The target was the minor capsid protein: MKPIPKKLLIHTIMLYEKTSIDKWGSEKLDDGQVLTKVRIEPSNQIVRDKNNSEIQLAATLFYDCRNSQPIGINFKVDQIIDFNGQKHQIKTIEPLYDNLKLHHYEIGMVRYGKN

The starting binder was: GPSIEEQVAAVRRDPDVMRLRKHDFTLLVWPKGDVIEVWAFPRSPDNGAAKVRLRATLARLGRELPSPITVEFHD

A model of the two together, with the target as the first chain:
């Protein structure tokens, strides 16, 4: 199975972990890390969260295990992704395998943050 | 008529495409010149019926949209 071609992997994002919640209810993020050679697409997919509530995704992130950087990213639900100043929260993580070898991730995200 | 970018968005939001993306494939849809290109990565090794459904869906969309649609399967 060929990797996702580099000509489609034209986006750069920041990936953050949530660290704490302050007394005002604001979630704090770590310093984050830059991911390059990824792809963001708009999405209209409807998924169900852990509480069985329907959520409409805002975007999908594609990360190719050969062509995206850095290698070895471990995506987790509820991590925060910043793309062009717009923050998103990871809701779904779908790995695709080529035989026994991880090929890429398809990451479903919703908008995150205040109005 | 609609731009190639508008047609790509229409393909991405089509209900049959969304079902195929949810259950059967990772689908990448983008403009390549004047052509709507689709790359399909099957989620399962048993995917013959899913390929038939995707080809039929893209044939319908090709009749509805002015730009040609091509698909490439990556097993």
């Amino acid at each position: 199975m060929k990797p996702i071609p580099k000509k489609l992997l034209i986006h750069t994002i920041m990936l953050y972990e949530k660290t704490s919640i302050d007394k005002w209810g604001s979630e704090k993020l770590d310093d984050g890390q830059v991911l390059t050679k990824v792809r963001i697409e708009p999405s209209n997919q409807i998924v169900r969260d852990k509480n069985n509530s329907e959520i409409q995704l805002a975007a999908t992130l594609f990360y190719d295990c050969r062509n995206s950087q850095p290698i070895g990213i471990n995506f987790k639900v509820d991590q925060i992704i910043d793309f062009n100043g717009q923050k998103h929260q990871i809701k779904t993580i779908e790995p695709l395998y080529d035989n026994l070898k991880l090929h890429h991730y398809e990451i479903g995200m919703v908008r995150y943050g205040k109005n | 008529g609609p731009s190639i970018e508008e047609q790509v968005a229409a393909v991405r939001r089509d209900p049959d495409v969304m079902r195929l993306r949810k259950h059967d494939f990772t689908l990448l849809v983008w403009p390549k010149g004047d052509v709507i290109e689709v790359w399909a990565f099957p989620r399962s090794p048993d995917n013959g019926a899913a390929k038939v459904r995707l080809r039929a869906t893209l044939a319908r969309l090709g009749r509805e949209l002015p730009s040609p649609i091509t698909v490439e399967f990556h097993d």

All structures and changes in binding described here were predicted by computation, and none was confirmed by measurement.

The first design combined W30Q, W39H and R43K. It scored far above the starting binder and became the current lead. On the binder's first strand, W30 had rested against target L8, whereas Q30 hydrogen-bonded to target R39. Binder H39, on the second strand, met target L8 where the tryptophan had met P5. Loop residue K43 kept the salt bridges to target E94 and E106 and added contact with L96. Removing two bulky rings may have let the strands settle better, although no edit was tested alone.

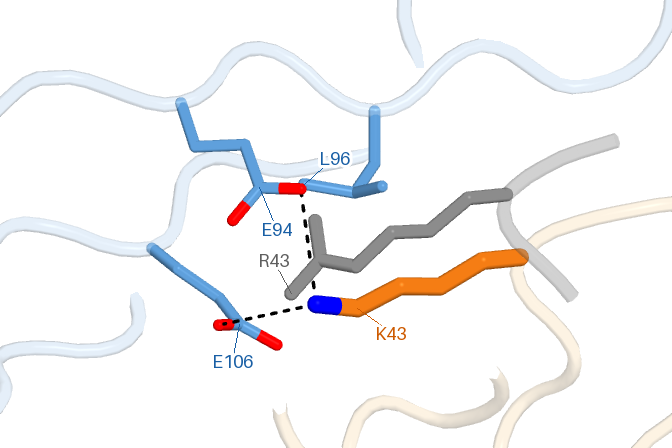
R43K beside target E94, L96 and E106, with the old side chain gray, the new one orange and target residues blue. These views use one predicted model apiece and draw its polar contacts as dashes; the description keeps to bonds found in a majority of the models.

R21Y, L28D and D75N together were predicted to be severely damaging, and the model could not place the binder reliably. Binder L28 had lain against target L8, R39 and F62, a largely nonpolar setting where a carboxylate would probably be costly to bury. Tyrosine also could not reproduce the salt bridge from binder R21 to target E41.

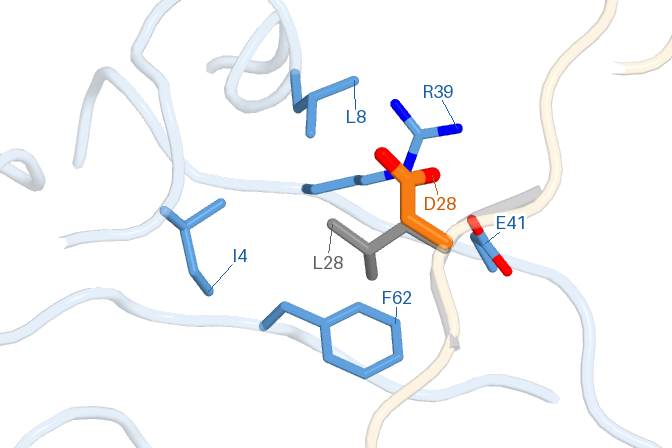
L28D laid onto the earlier pose, among target L8, R39 and F62.

The calculation strongly disfavored R13K, T26I and K43R, which gave no dependable binding geometry. Binder T26, on the first strand, had hydrogen-bonded to target H104 and E106. Isoleucine lacks its hydroxyl, a plausible cause of the loss, since arginine at binder position 43 had already formed both salt bridges in the starting model.

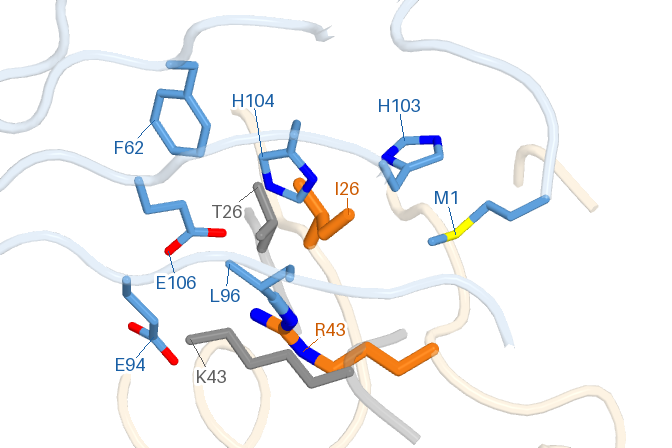
T26I and K43R near target F62, E94, H104 and E106.

With R12Y, T26S and D75E, the design was expected to be a much weaker binder than the current lead. On the binder's first helix, Y12 still touched target E41 but had no charge to pair with it. Binder S26 kept the hydrogen bond to target H104, losing the one to E106 and the packing against F62. Threonine's methyl group may both fill space and orient its hydroxyl.

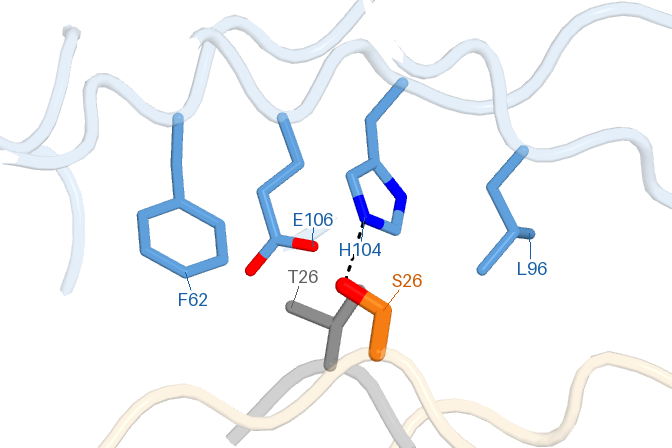
T26S beside target F62, H104 and E106.

A design carrying L28K, V29A and K43R scored far below the current lead, with its placement unresolved. Lysine would bring a positive charge to the leucine's site beside target R39, probably an unfavorable pairing. Binder V29 had hydrogen-bonded to target R39 and E41 through its backbone. Alanine can do the same but is less inclined to form a strand.

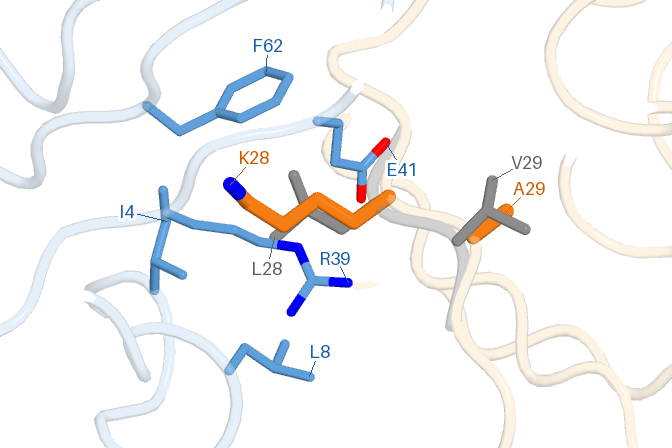
L28K and V29A overlaid on the earlier pose, near target R39, E41 and F62.

R21G, K22M and L28A made binding much less likely, by the model, and no trustworthy complex emerged. Alanine is probably too short to span target L8, R39 and F62 as binder L28 had. Glycine also removed the side chain that had paired with target E41.

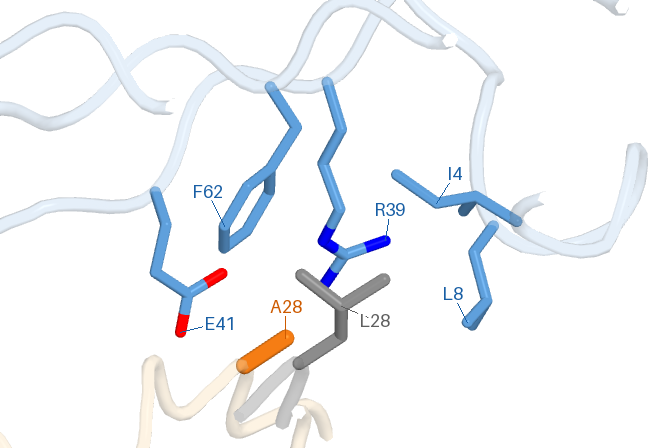
L28A among target L8, R39 and F62.

L28A recurred alongside R13K and M18F, and this design was also heavily disfavored. Its structure was uncertain, but the shared edit cast suspicion on shortening the leucine. In addition, a rigid ring may have fitted poorly where flexible M18, on the binder's second helix, had lain along target N44 and Q45.

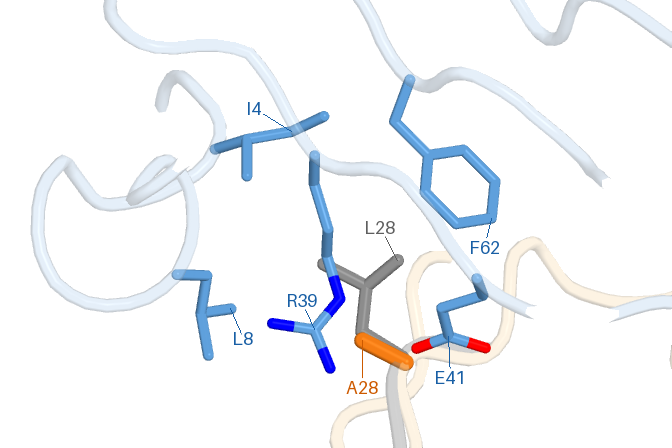
L28A with target I4, L8, R39, E41 and F62.

The combination of M18H, K43L and H74L scored far below the current lead. Binder H18 made no lasting contact, giving up the hold on target N44 and Q45. Binder L43 still reached target L96 but could not form salt bridges with E94 and E106. Near the binder's end, L74 exchanged contact with target P5 for packing and a backbone hydrogen bond with K2, evidently too little to compensate.

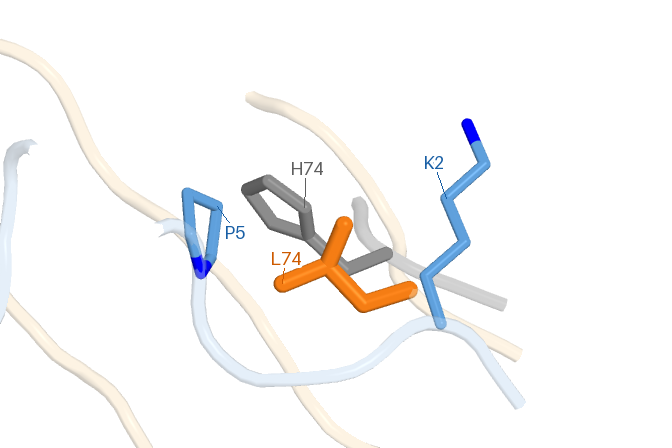
H74L near target K2 and P5.

M18T, R21H and L28F were expected to yield a much weaker binder. Binder F28 added target I4 and E41 to the leucine's partners, and binder H21 traded the E41 salt bridge for contacts with target F62 and E106. However, binder T18 only grazed target Q45, and binder V29 lost its backbone hydrogen bond to target R39. The larger ring may have gained contact at the expense of strand pairing.

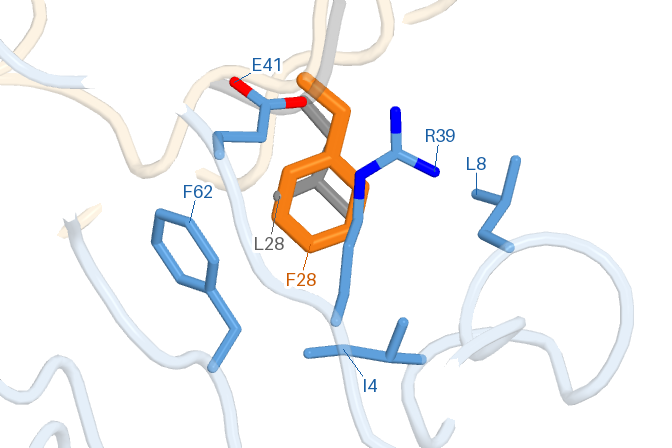
L28F among target I4, L8, R39, E41 and F62.

Introducing M18S, L28W and H74Y was predicted to be highly damaging and left the binding mode undefined. Tryptophan may have overfilled the space between target L8, R39 and F62, while serine lacked methionine's reach along target N44 and Q45.

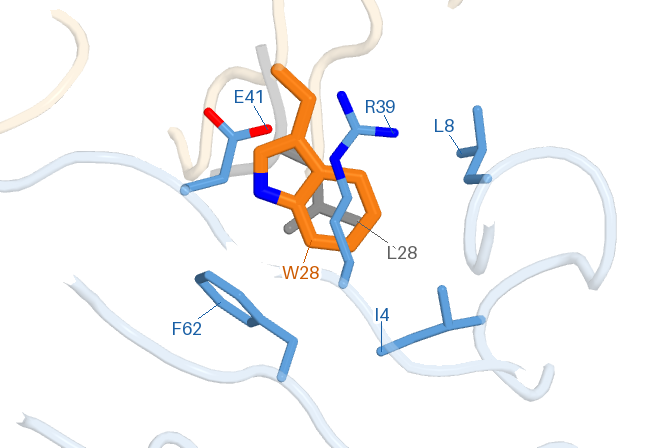
L28W beside target L8, R39 and F62.

The design with R13V, F25N and V29K was much less likely to bind, by the model, which found no convincing arrangement for it. The earlier contacts offered little explanation: binder R13 and F25 had been peripheral, and V29 had bonded through its backbone. Replacing two hydrophobic strand residues with polar ones may instead have disturbed the binder's own fold.

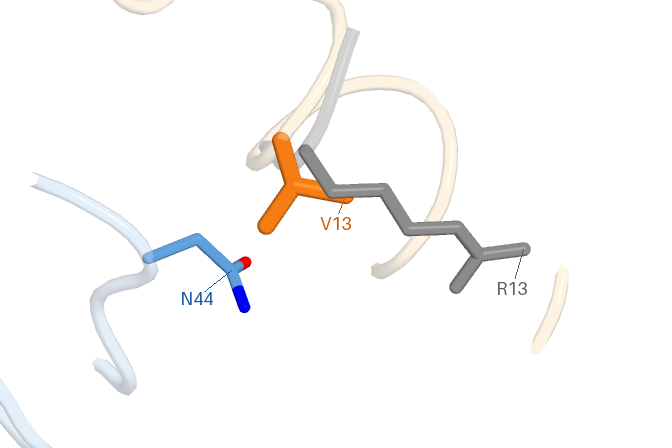
R13V laid onto the earlier pose, near target N44.

R21A, F25W and L27M scored above the current lead, and all three were carried forward. Binder A21 gave up the salt bridge to target E41, W25 and M27 only brushed the target, and binder P42 gained contact with target M1. These small changes did not clearly explain the improvement. The R21 salt bridge was nevertheless dispensable here, suggesting that the earlier losses with R21Y and R21G owed more to the accompanying L28 edits.

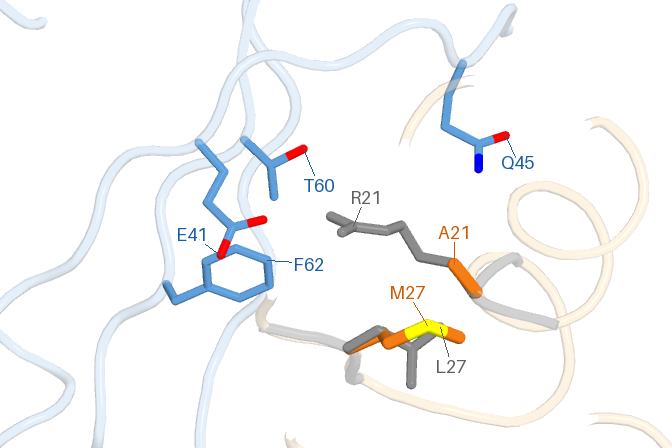
R21A and L27M near target E41, Q45 and F62.

Against this new lead, Q30N, F41A and K43L were strongly disfavored by the calculation, and the binder shifted on the target. The shorter binder N30 hydrogen-bonded to target E41 instead of R39. Binder A41 lost nearly all the ring's contact with target M1, I4 and P5, while binder L43 left the acidic pair for target H103 and H104. Losing several anchors at once probably allowed the shift.

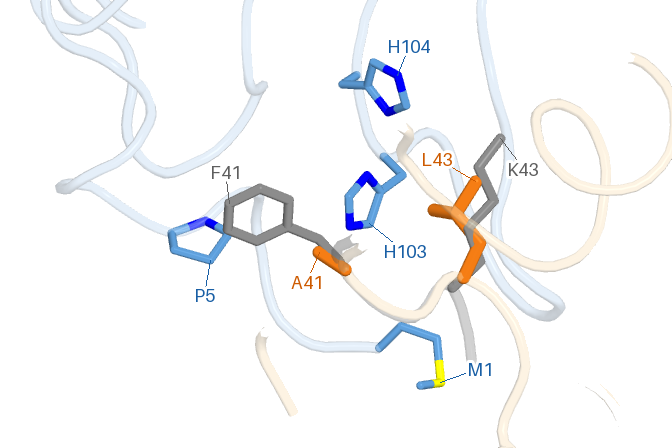
K43L and F41A near target M1, P5, H103 and H104, with the old binder laid onto the new pose.

R13T, H39M and K43W produced a design that scored far below the current lead and could not be positioned with confidence. Tryptophan put a bulky, neutral ring where binder K43 had paired with target E94 and E106, a likely mismatch. Replacing binder H39 may also have altered the packing against target L8.

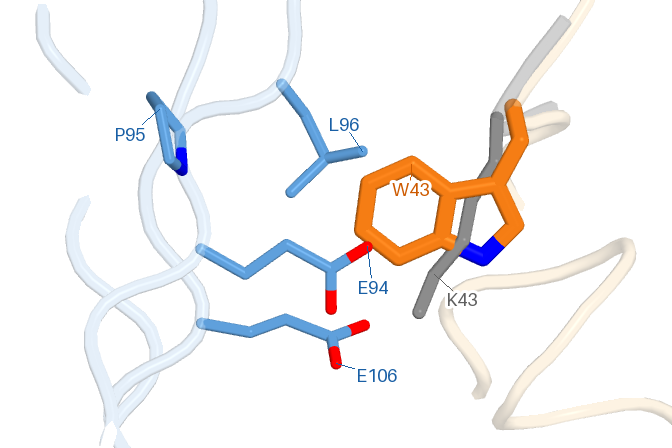
K43W overlaid on the earlier pose, beside target E94, L96 and E106.

With M27L, L28N and K43Q, binding was predicted to be much weaker, and the modelled complex was unreliable. M27L merely restored the starting residue. The two amides were the likelier causes, since asparagine is polar where binder L28 had offered a hydrophobic surface, and glutamine lacks the charge that had suited target E94 and E106.

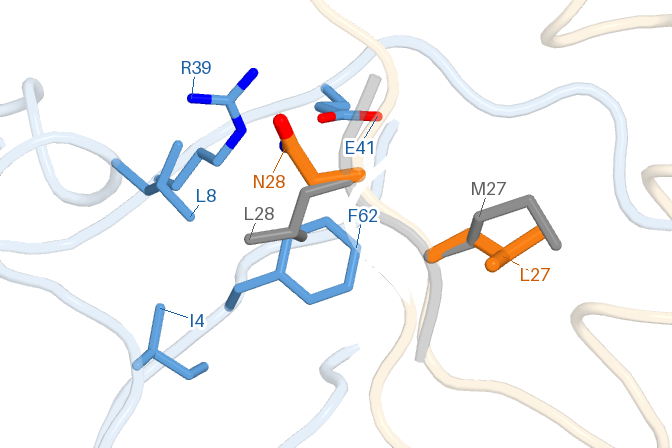
L28N and M27L laid onto the earlier pose, near target L8, E41 and F62.

Combining L28N with Q30Y and F41W was also predicted to be very damaging, with no well-defined interface. Beyond the repeated loss of the leucine, larger rings may have crowded the places where binder Q30 had met target R39 and binder F41 had met the target's N-terminal segment.

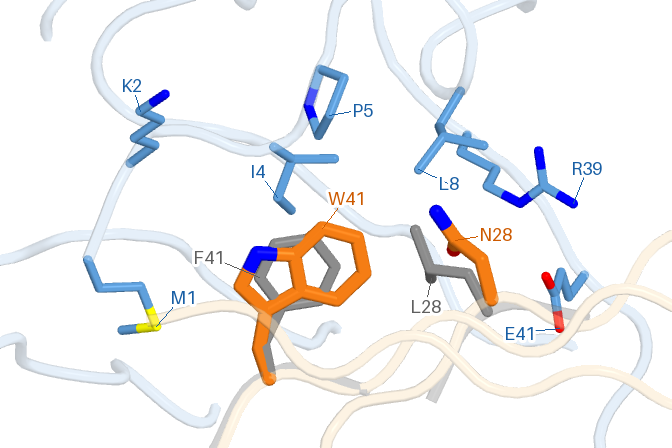
L28N and F41W overlaid on the earlier pose, near target M1, I4, P5, L8 and R39.

A21G, K22R and D75L were predicted to be tolerated, scoring about level with the current lead, which was retained. Binder R22 lay against target Q45 and hydrogen-bonded to it, where lysine had made only glancing contact, while binder positions 21 and 75 stayed marginal. The new bond may have been worth little, or glycine may have offset it by loosening the helix.

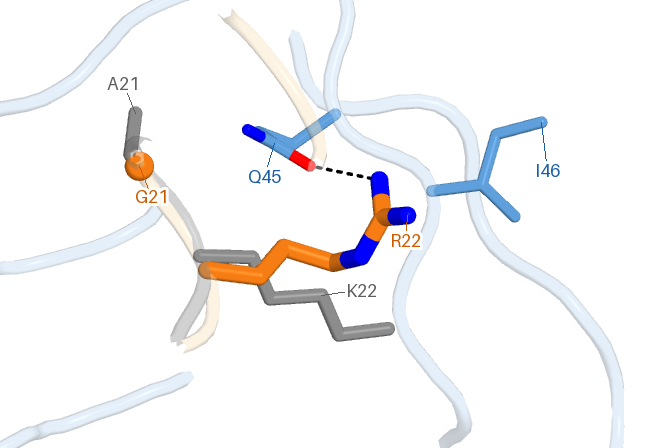
K22R and A21G near target Q45 and I46.

The best design overall carried R21A, F25W, L27M, W30Q, W39H and R43K, and scored far above the starting binder. Its sequence was: GPSIEEQVAAVRRDPDVMRLAKHDWTMLVQPKGDVIEVHAFPKSPDNGAAKVRLRATLARLGRELPSPITVEFHD

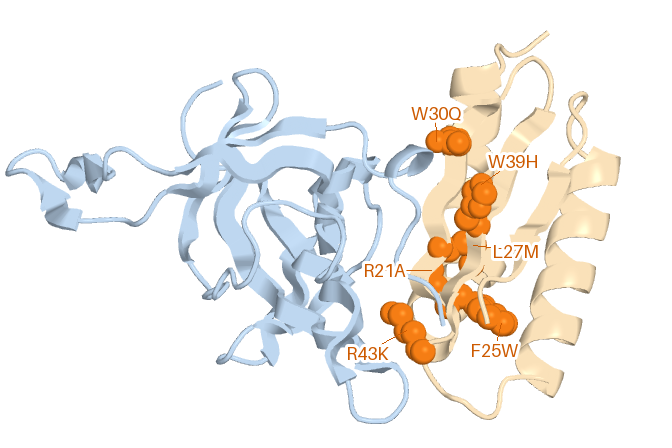
The final complex, with the target pale blue, the binder pale orange and side chains that differ from the start as orange spheres.

The predictions favored an interface centered on the binder's first strand, although the grouped edits left each residue's share a matter of inference. On that strand, T26 supplied a hydroxyl for target H104 and E106, L28 a medium-sized hydrophobic side chain for target L8, R39 and F62, V29 backbone bonds to target R39 and E41, and Q30 a polar partner for target R39. Around it, the favored binder placed positive charges at R12 and K43, facing target E41 and the E94/E106 pair respectively. Its flexible M18 lay along target N44 and Q45, its compact H39 against target L8, and its aromatic F41 over target M1, I4 and P5.

The calculation disfavored every design that made binder position 28 charged, polar, smaller or aromatic, removed the charge at 12 or 43, or replaced M18, T26, V29 or F41. Binder positions 21, 22 and 75 appeared to leave more room for variation.